# Designing a Minibinder Against uL16, Round by Round

The target is large ribosomal subunit protein uL16.

Target sequence: MLSPKRTKFRKRHKGRTNGRAKGGNEVSFGDFGLQVLEPGWITARQIEAARVAISRAVKKSGKIYIRLFPDKSITKKPAETRMGTGKGAVEGWVAVVKPGRVIFEVEGVDATTAAAAFLRAHHKLPLKTHMISREPVL

Starting binder, a 75-residue minibinder: GEFEEMIKVFEEMLESESVKAGLDELIEALEKRRKIPIFGMLYTQFRIVKKQNPSEEGLRKLVEVVLEKLKEMNQ

The predicted pose of the binder on its target:
């Protein structure tokens, strides 16, 4: 996996940097955040389903921040049509995440409302998630 | 099993006159079951909720949402 500032002088310890998100791992915009705990792909449909679930729970008083954009295309080629092209048609879009990435934030609601919202969003997502707050728990 | 036990904990909490009075006990029960993904997630949520000093009404609504979800998952 490519990392920034790689040079041929850097003998990297293979387990030092992989498996952890760089940036986007803290609540930056709202009061509470939904953080993924495992690597994977989240489809555009899953992101929208989660957004709708959160929106309904926070209603008019809350704001939602979406920290993901599904910028990776997914292609699927039928076996008969693979020859001679190199890339199939786009079938969908996904966001790639690493553990620690904050994917949604909410503002203007209390902790109980945020918890309910994120529980409903969790059901729409394919990965384990936890709620986090802007301030330290202790 | 573990789902039925936690469902009972949440049901008893809702039947009490104060859900806030049962919050510490709930968090302890969730901590013991953290290896189960949904209970680990709920453990983290309720710890944060407790630190934010929730209203009785807000906590009751959250517990109702959680209980409904657990019953759906158990079906």

The structures are computed models, and each reported change in binding is a model's forecast, not something seen in an experiment.

## Round 1: M41D

The first substitution fell in helix 3 of the binder, where M41 lay against L119, H122 and H130 of the target. M41D swapped a long, greasy side chain for a short, negatively charged one.

The variant was far inferior by the score, so the starting sequence remained the working design. The model could no longer place the binder with confidence, leaving no new contacts to read. A likely reason is that a charged group sits poorly against L119.

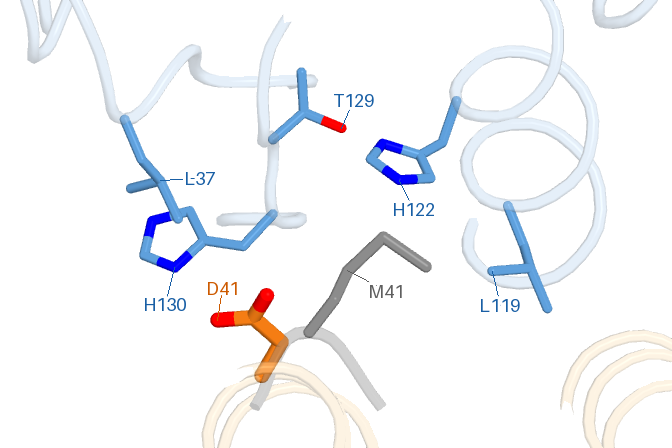
M41D in close-up, with the old side chain in gray, the new one in orange and target residues including L119, H122 and H130 in blue. Here and below, any dashes link polar atoms that lie close in one sampled model; some don't hold up in repeat predictions, and the text doesn't count them.

## Round 2: L42R + L59P

Next door, the binder's L42 grazed the target's L119. On helix 4, L59 made only light contact with the target's T112. This round paired L42R with L59P.

A large loss was predicted, and the working design stood. No reliable placement came back, so the two substitutions can't be separated. Proline tends to disrupt a helix, which may have been part of the trouble.

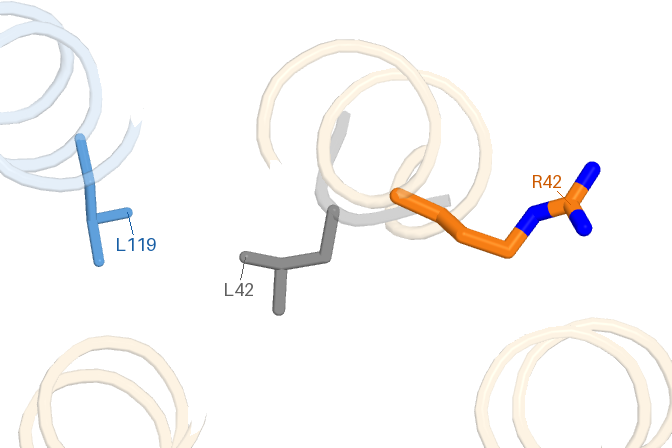
L42R laid onto the earlier design's pose, near L119 of the target.

## Round 3: P37E + K51M

P37, also on helix 3, rested on K128, a target loop residue. K51 had no steady partner on the target. The substitutions were P37E and K51M.

Together they were expected to hurt binding badly, and they were not kept. The modelled interface became uncertain. Opposite charges attract, so E37 might have been expected to suit K128; the contacts don't explain the loss.

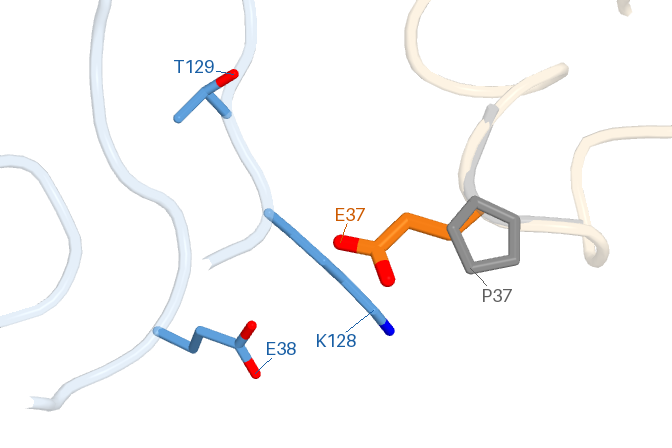
P37E laid onto the earlier design's pose, with E38, K128 and T129 of the target.

## Round 4: L62M + V66Y

On helix 4, L62 nestled against the target's T112, A115 and A116, while V66 met L119. L62M kept a greasy side chain but changed its shape; V66Y brought in a much larger aromatic ring.

Computed binding went down sharply, and the working design was unchanged. With no dependable pose, neither substitution can be singled out. The bulk of tyrosine may have been too much beside L119.

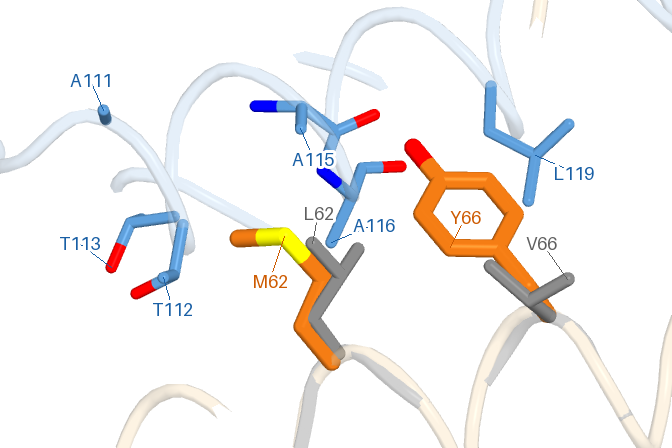
L62M and V66Y laid onto the earlier design's pose, around T112, A115, A116 and L119 of the target.

## Round 5: P54S

P54 sat in the loop between the binder's two contacting helices and only brushed T112 of the target. P54S replaced it with a small polar residue.

This single substitution was predicted to be very harmful, and P54 stayed. The model lost its confident placement. Since the original contact was so slight, the cause may lie in the loop itself: serine is more flexible than proline.

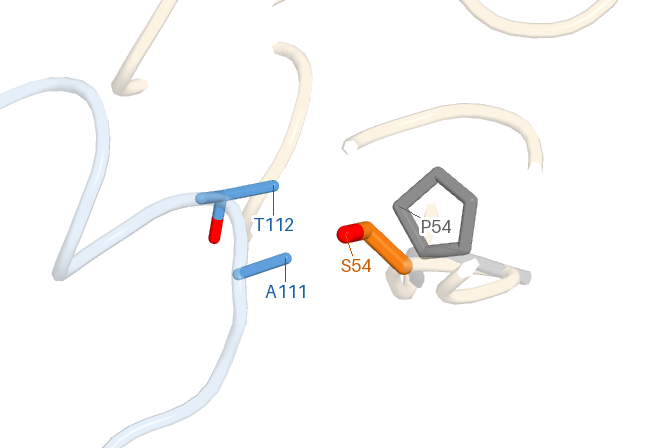
P54S laid onto the earlier design's pose, beside A111 and T112 of the target.

## Round 6: V65W

V65, on helix 4, leaned on R120 of the target. V65W put the largest natural side chain in its place.

By the score the variant was far inferior, and valine was retained. No trustworthy set of contacts emerged. Tryptophan was probably too bulky for the space valine had filled.

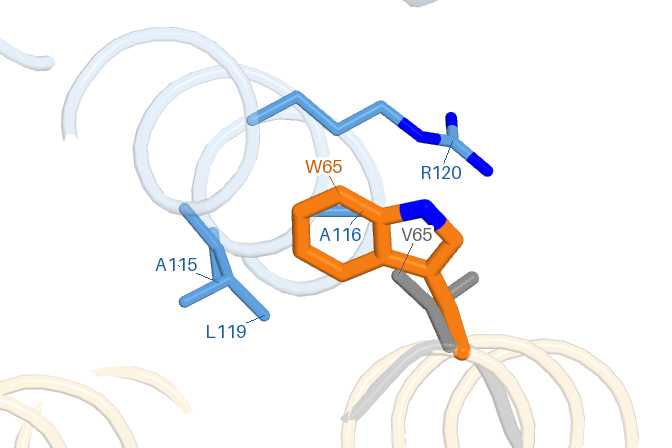
V65W laid onto the earlier design's pose, near A115, A116, L119 and R120 of the target.

## Round 7: L62I + V66T

Two helix 4 positions came up again: L62, against the target's T112, A115 and A116, and V66, against L119. L62I altered the shape of a greasy side chain, and V66T made its position more polar.

The pair carried a large predicted loss and was dropped. Again the binding pose was unsure, and the effects can't be divided. Threonine's polar group may have suited L119 less well than valine did.

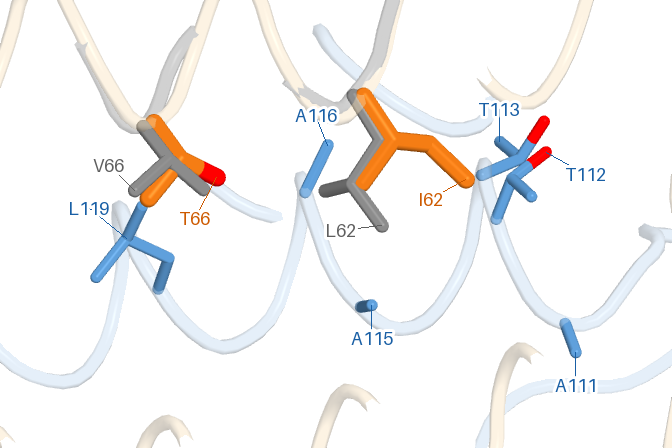
L62I and V66T laid onto the earlier design's pose, around T112, A115, A116 and L119 of the target.

## Round 8: L42I

Here L42, with its light touch on the target's L119, was changed alone. L42I kept the same atoms in the side chain but moved the branch closer to the backbone.

Even so, computed binding dropped a long way, and leucine stayed. The model gave no settled interface. Both residues are equally greasy, so shape may matter here, though the contacts alone don't show why the effect was so large.

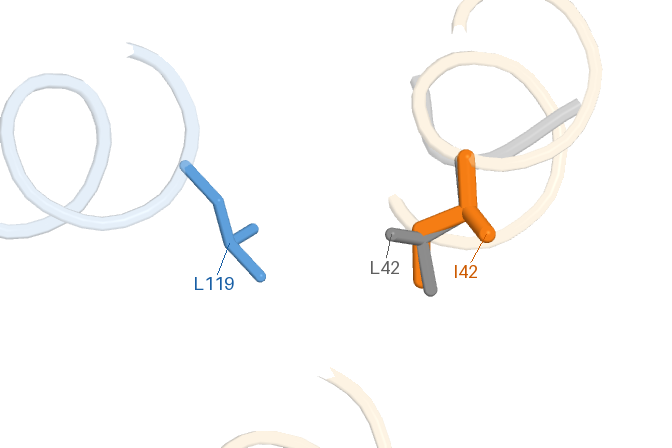
L42I in close-up, beside L119 of the target.

## Round 9: I38L + V65I

I38, near the start of helix 3, skimmed L119 of the target, and V65 rested on R120. I38L and V65I were both modest, greasy-for-greasy exchanges.

The combination was expected to hurt a great deal, and the working design held. This time there were contacts to inspect: L38 lightly touched L119 and H122, while I65 had only faint contact with A116, L119 and R120. The weaker hold on R120 may have contributed, but the pair leaves blame unassigned.

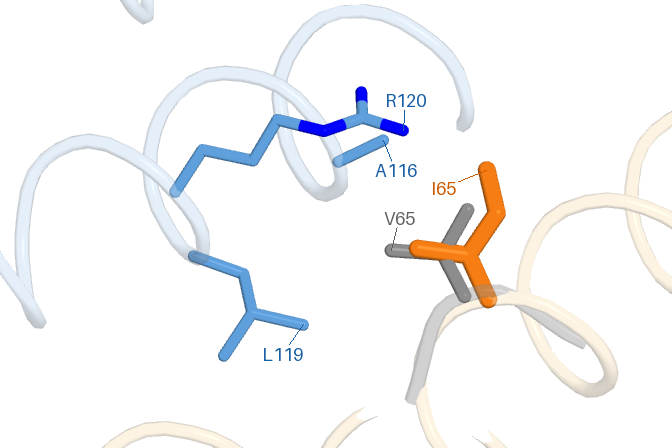
V65I in close-up, with A116, L119 and R120 of the target.

## Round 10: I48L + K69M

I48 faced the target's strand residues F32, M131 and I132. K69, on helix 4, lay along L119 and H123. I48L reshaped a greasy side chain, and K69M replaced a charged one with a neutral, greasy one.

The pair was superior by the score and became the working design. L48 kept its partners and added S133; M69 kept both of its own. M73 now reached H123, though V49 let go of T112. Losing lysine's charge beside L119 may have helped, but the gain belongs to the pair.

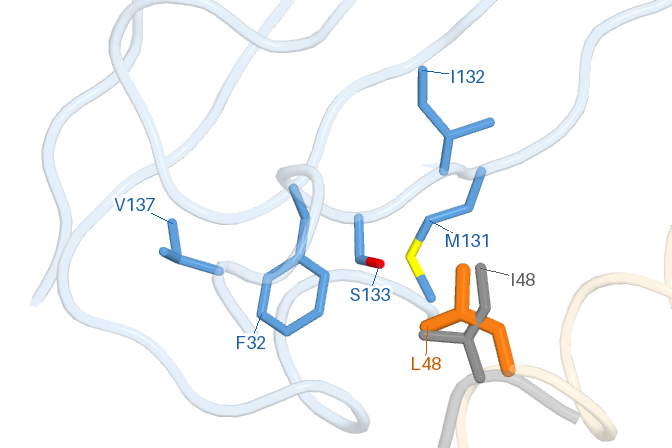
I48L in close-up, facing F32, M131, I132 and S133 of the target.

## Round 11: L48F

The new L48, in contact with the target's F32, M131, I132 and S133, was then changed to a larger aromatic residue, L48F.

A large loss was predicted, and L48 was kept. F48 still met all four target residues, but V49 lost A111 and Q52 lost F32. The bulkier ring may have disturbed its neighbors' fit.

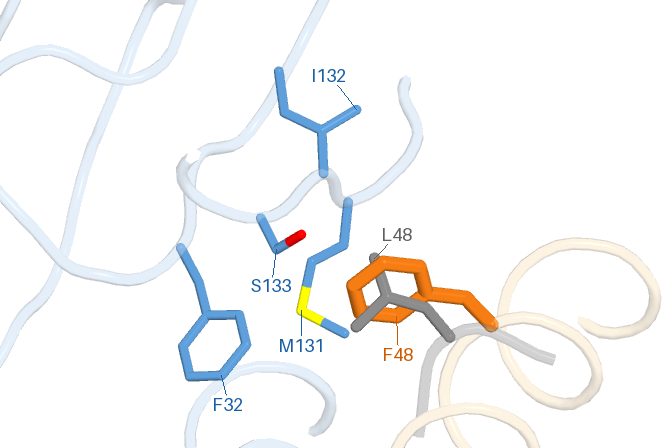
L48F in close-up, with F32, M131, I132 and S133 of the target.

## Round 12: V49F + M73H

V49 packed against A111 of the target, and M73, near the end of helix 4, against H123. The substitutions were V49F, a large increase in size, and M73H, a more polar side chain.

Together they were predicted to be severely harmful, and neither was carried forward. The interface could not be modelled reliably. Phenylalanine may have been too big for valine's place, but M73H could also have played a part.

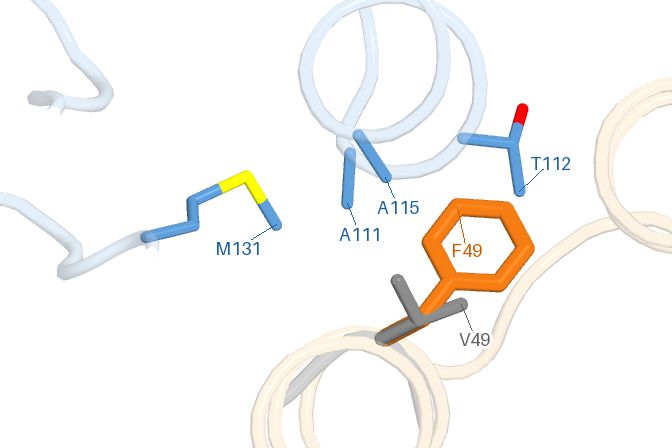
V49F laid onto the earlier design's pose, near A111, T112, A115 and M131 of the target.

## Round 13: I38M + L42M

In the working design, I38 made light contact with the target's L119 and H122, while L42 now sat firmly on L119. I38M and L42M introduced two long, flexible side chains.

Computed binding went down, and the pair was set aside. M38 touched the same residues as before, but M42 held L119 only weakly, and M73 lost H123. Methionine's flexibility may have made for a looser fit.

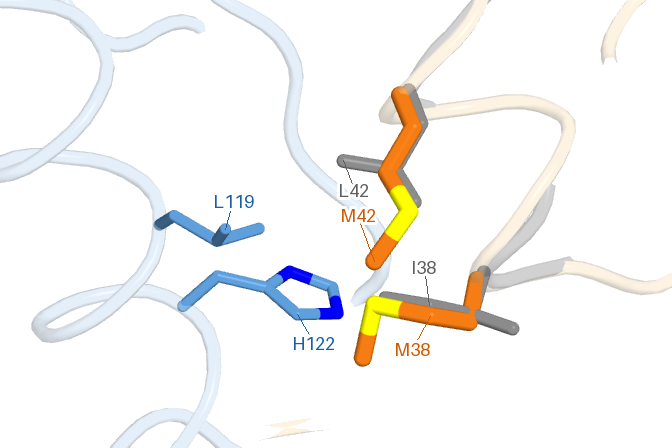
I38M and L42M in close-up, beside L119 and H122 of the target.

## Round 14: M41F

M41 lay against L119 and H122 of the target. M41F replaced its flexible chain with an aromatic ring.

This gave a predicted gain, and F41 joined the working design. It kept both partners and added T129 and H130, while M69 picked up R120. A broad, greasy ring probably suits this mix of leucine and histidines.

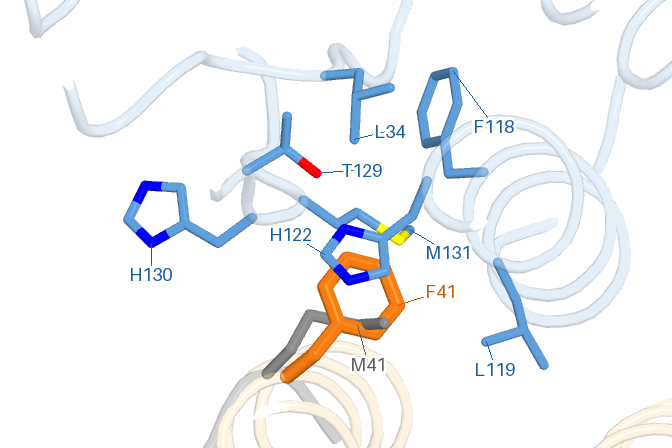
M41F in close-up, among L119, H122, T129 and H130 of the target.

## Round 15: T44S + Q45A

T44 barely met H130 of the target. Q45 packed against A115 and M131, and its side chain hydrogen-bonded to the backbone of A115. T44S and Q45A made both side chains smaller.

The pair was expected to help, and both substitutions were kept. S44 packed on H130, and its side chain hydrogen-bonded to the backbone of M131. A45 kept M131 but gave up A115 and the old hydrogen bond. F41 gained L34 and F118 while losing T129; P37 regained K128, and V65 lost A116. The smaller side chains may have allowed a closer fit, though their separate effects are unknown.

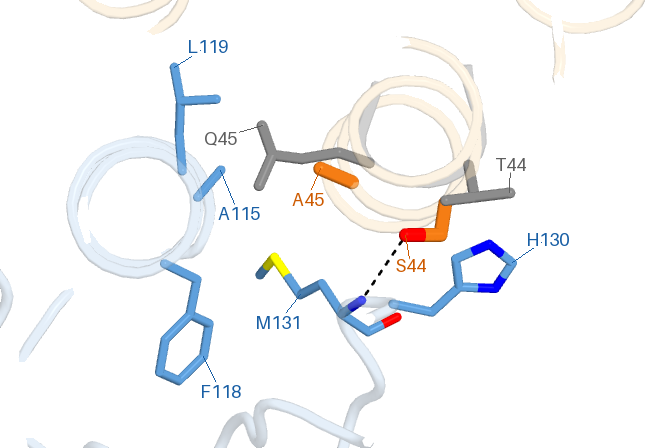
T44S and Q45A in close-up, near A115, H130 and M131 of the target.

## Round 16: Q52A + G58A

Q52 packed on the target's F32 and A111, and G58 lightly touched T112. Both positions became alanine, through Q52A and G58A.

The pair was predicted to be essentially harmless, and the working design stayed as it was. A52 lost F32 and kept a faint touch on A111, whereas A58 and P54 both settled on T112. Those gains may have offset the loss.

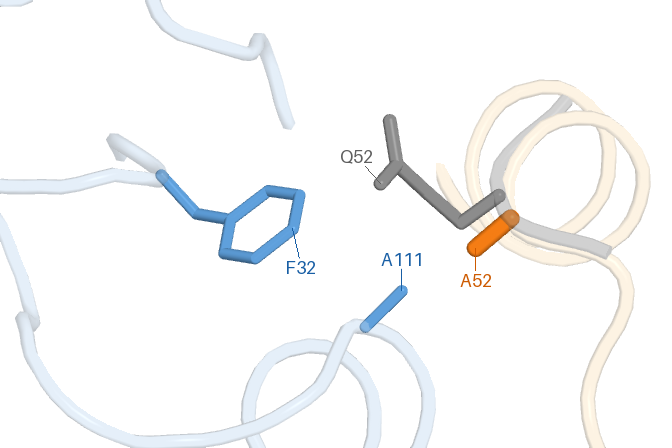
Q52A in close-up, with F32 and A111 of the target.

## Round 17: G40A + L42K

G40's backbone hydrogen-bonded to H130 of the target, and L42 packed on L119. G40A added a small side chain, while L42K added a positive charge.

The result was inferior by the score, and neither substitution was adopted. K42 still met L119, but A40 lost its hydrogen bond, S44 lost both its contacts, and P37 left K128. F41 regained T129. The lost hydrogen bonds may account for some of the decline.

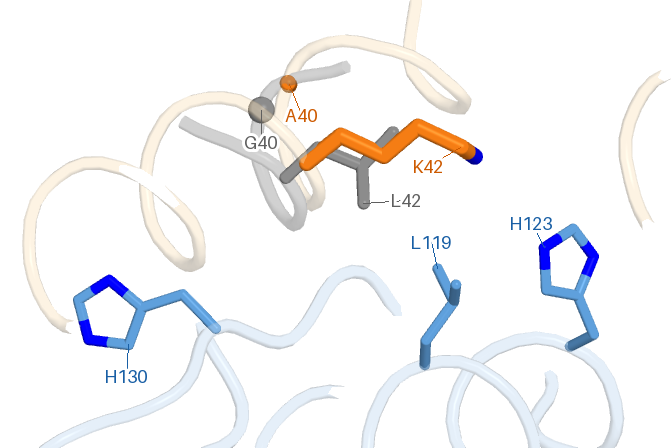
G40A and L42K in close-up, near L119, H123 and H130 of the target.

## What this target wants from a binder

The best design overall was the one from round 15, carrying M41F, T44S, Q45A, I48L and K69M. It was predicted to bind far better than the start.

Final sequence: GEFEEMIKVFEEMLESESVKAGLDELIEALEKRRKIPIFGFLYSAFRLVKKQNPSEEGLRKLVEVVLEMLKEMNQ

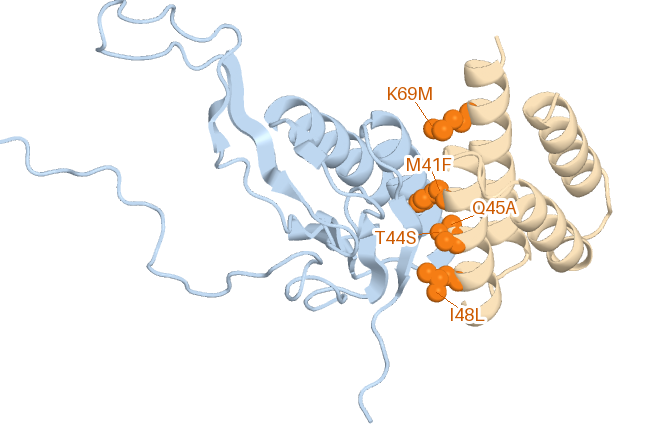
The whole final complex, with the target in pale blue, the binder in pale orange and the side chains that differ from the start as orange spheres.

The predictions favor a greasy face on two binder helices. At 41, a large aromatic side chain suits L119, H122 and H130, while a negative charge there is best avoided. At 42, leucine looks hard to replace: isoleucine failed alone, and arginine, methionine and lysine each failed in company.

Leucine is favored at 48, facing M131, I132 and S133; phenylalanine was too costly. Small side chains at 44 and 45 look useful as a pair, with serine bonding to the backbone of M131. Glycine at 40 is worth keeping for its backbone bond to H130, though its replacement was tested only alongside L42K.

On helix 4, the predictions support leucine at 62 and valine at 66, against T112, A115, A116 and L119, but those positions were only ever changed together. Methionine at 69 suits L119, R120 and H123, with the same doubt about shared credit. Bulk at 65 is risky, and the loop proline at 54 is worth preserving. Position 52 seems more tolerant, since Q52A, paired with G58A, made little difference.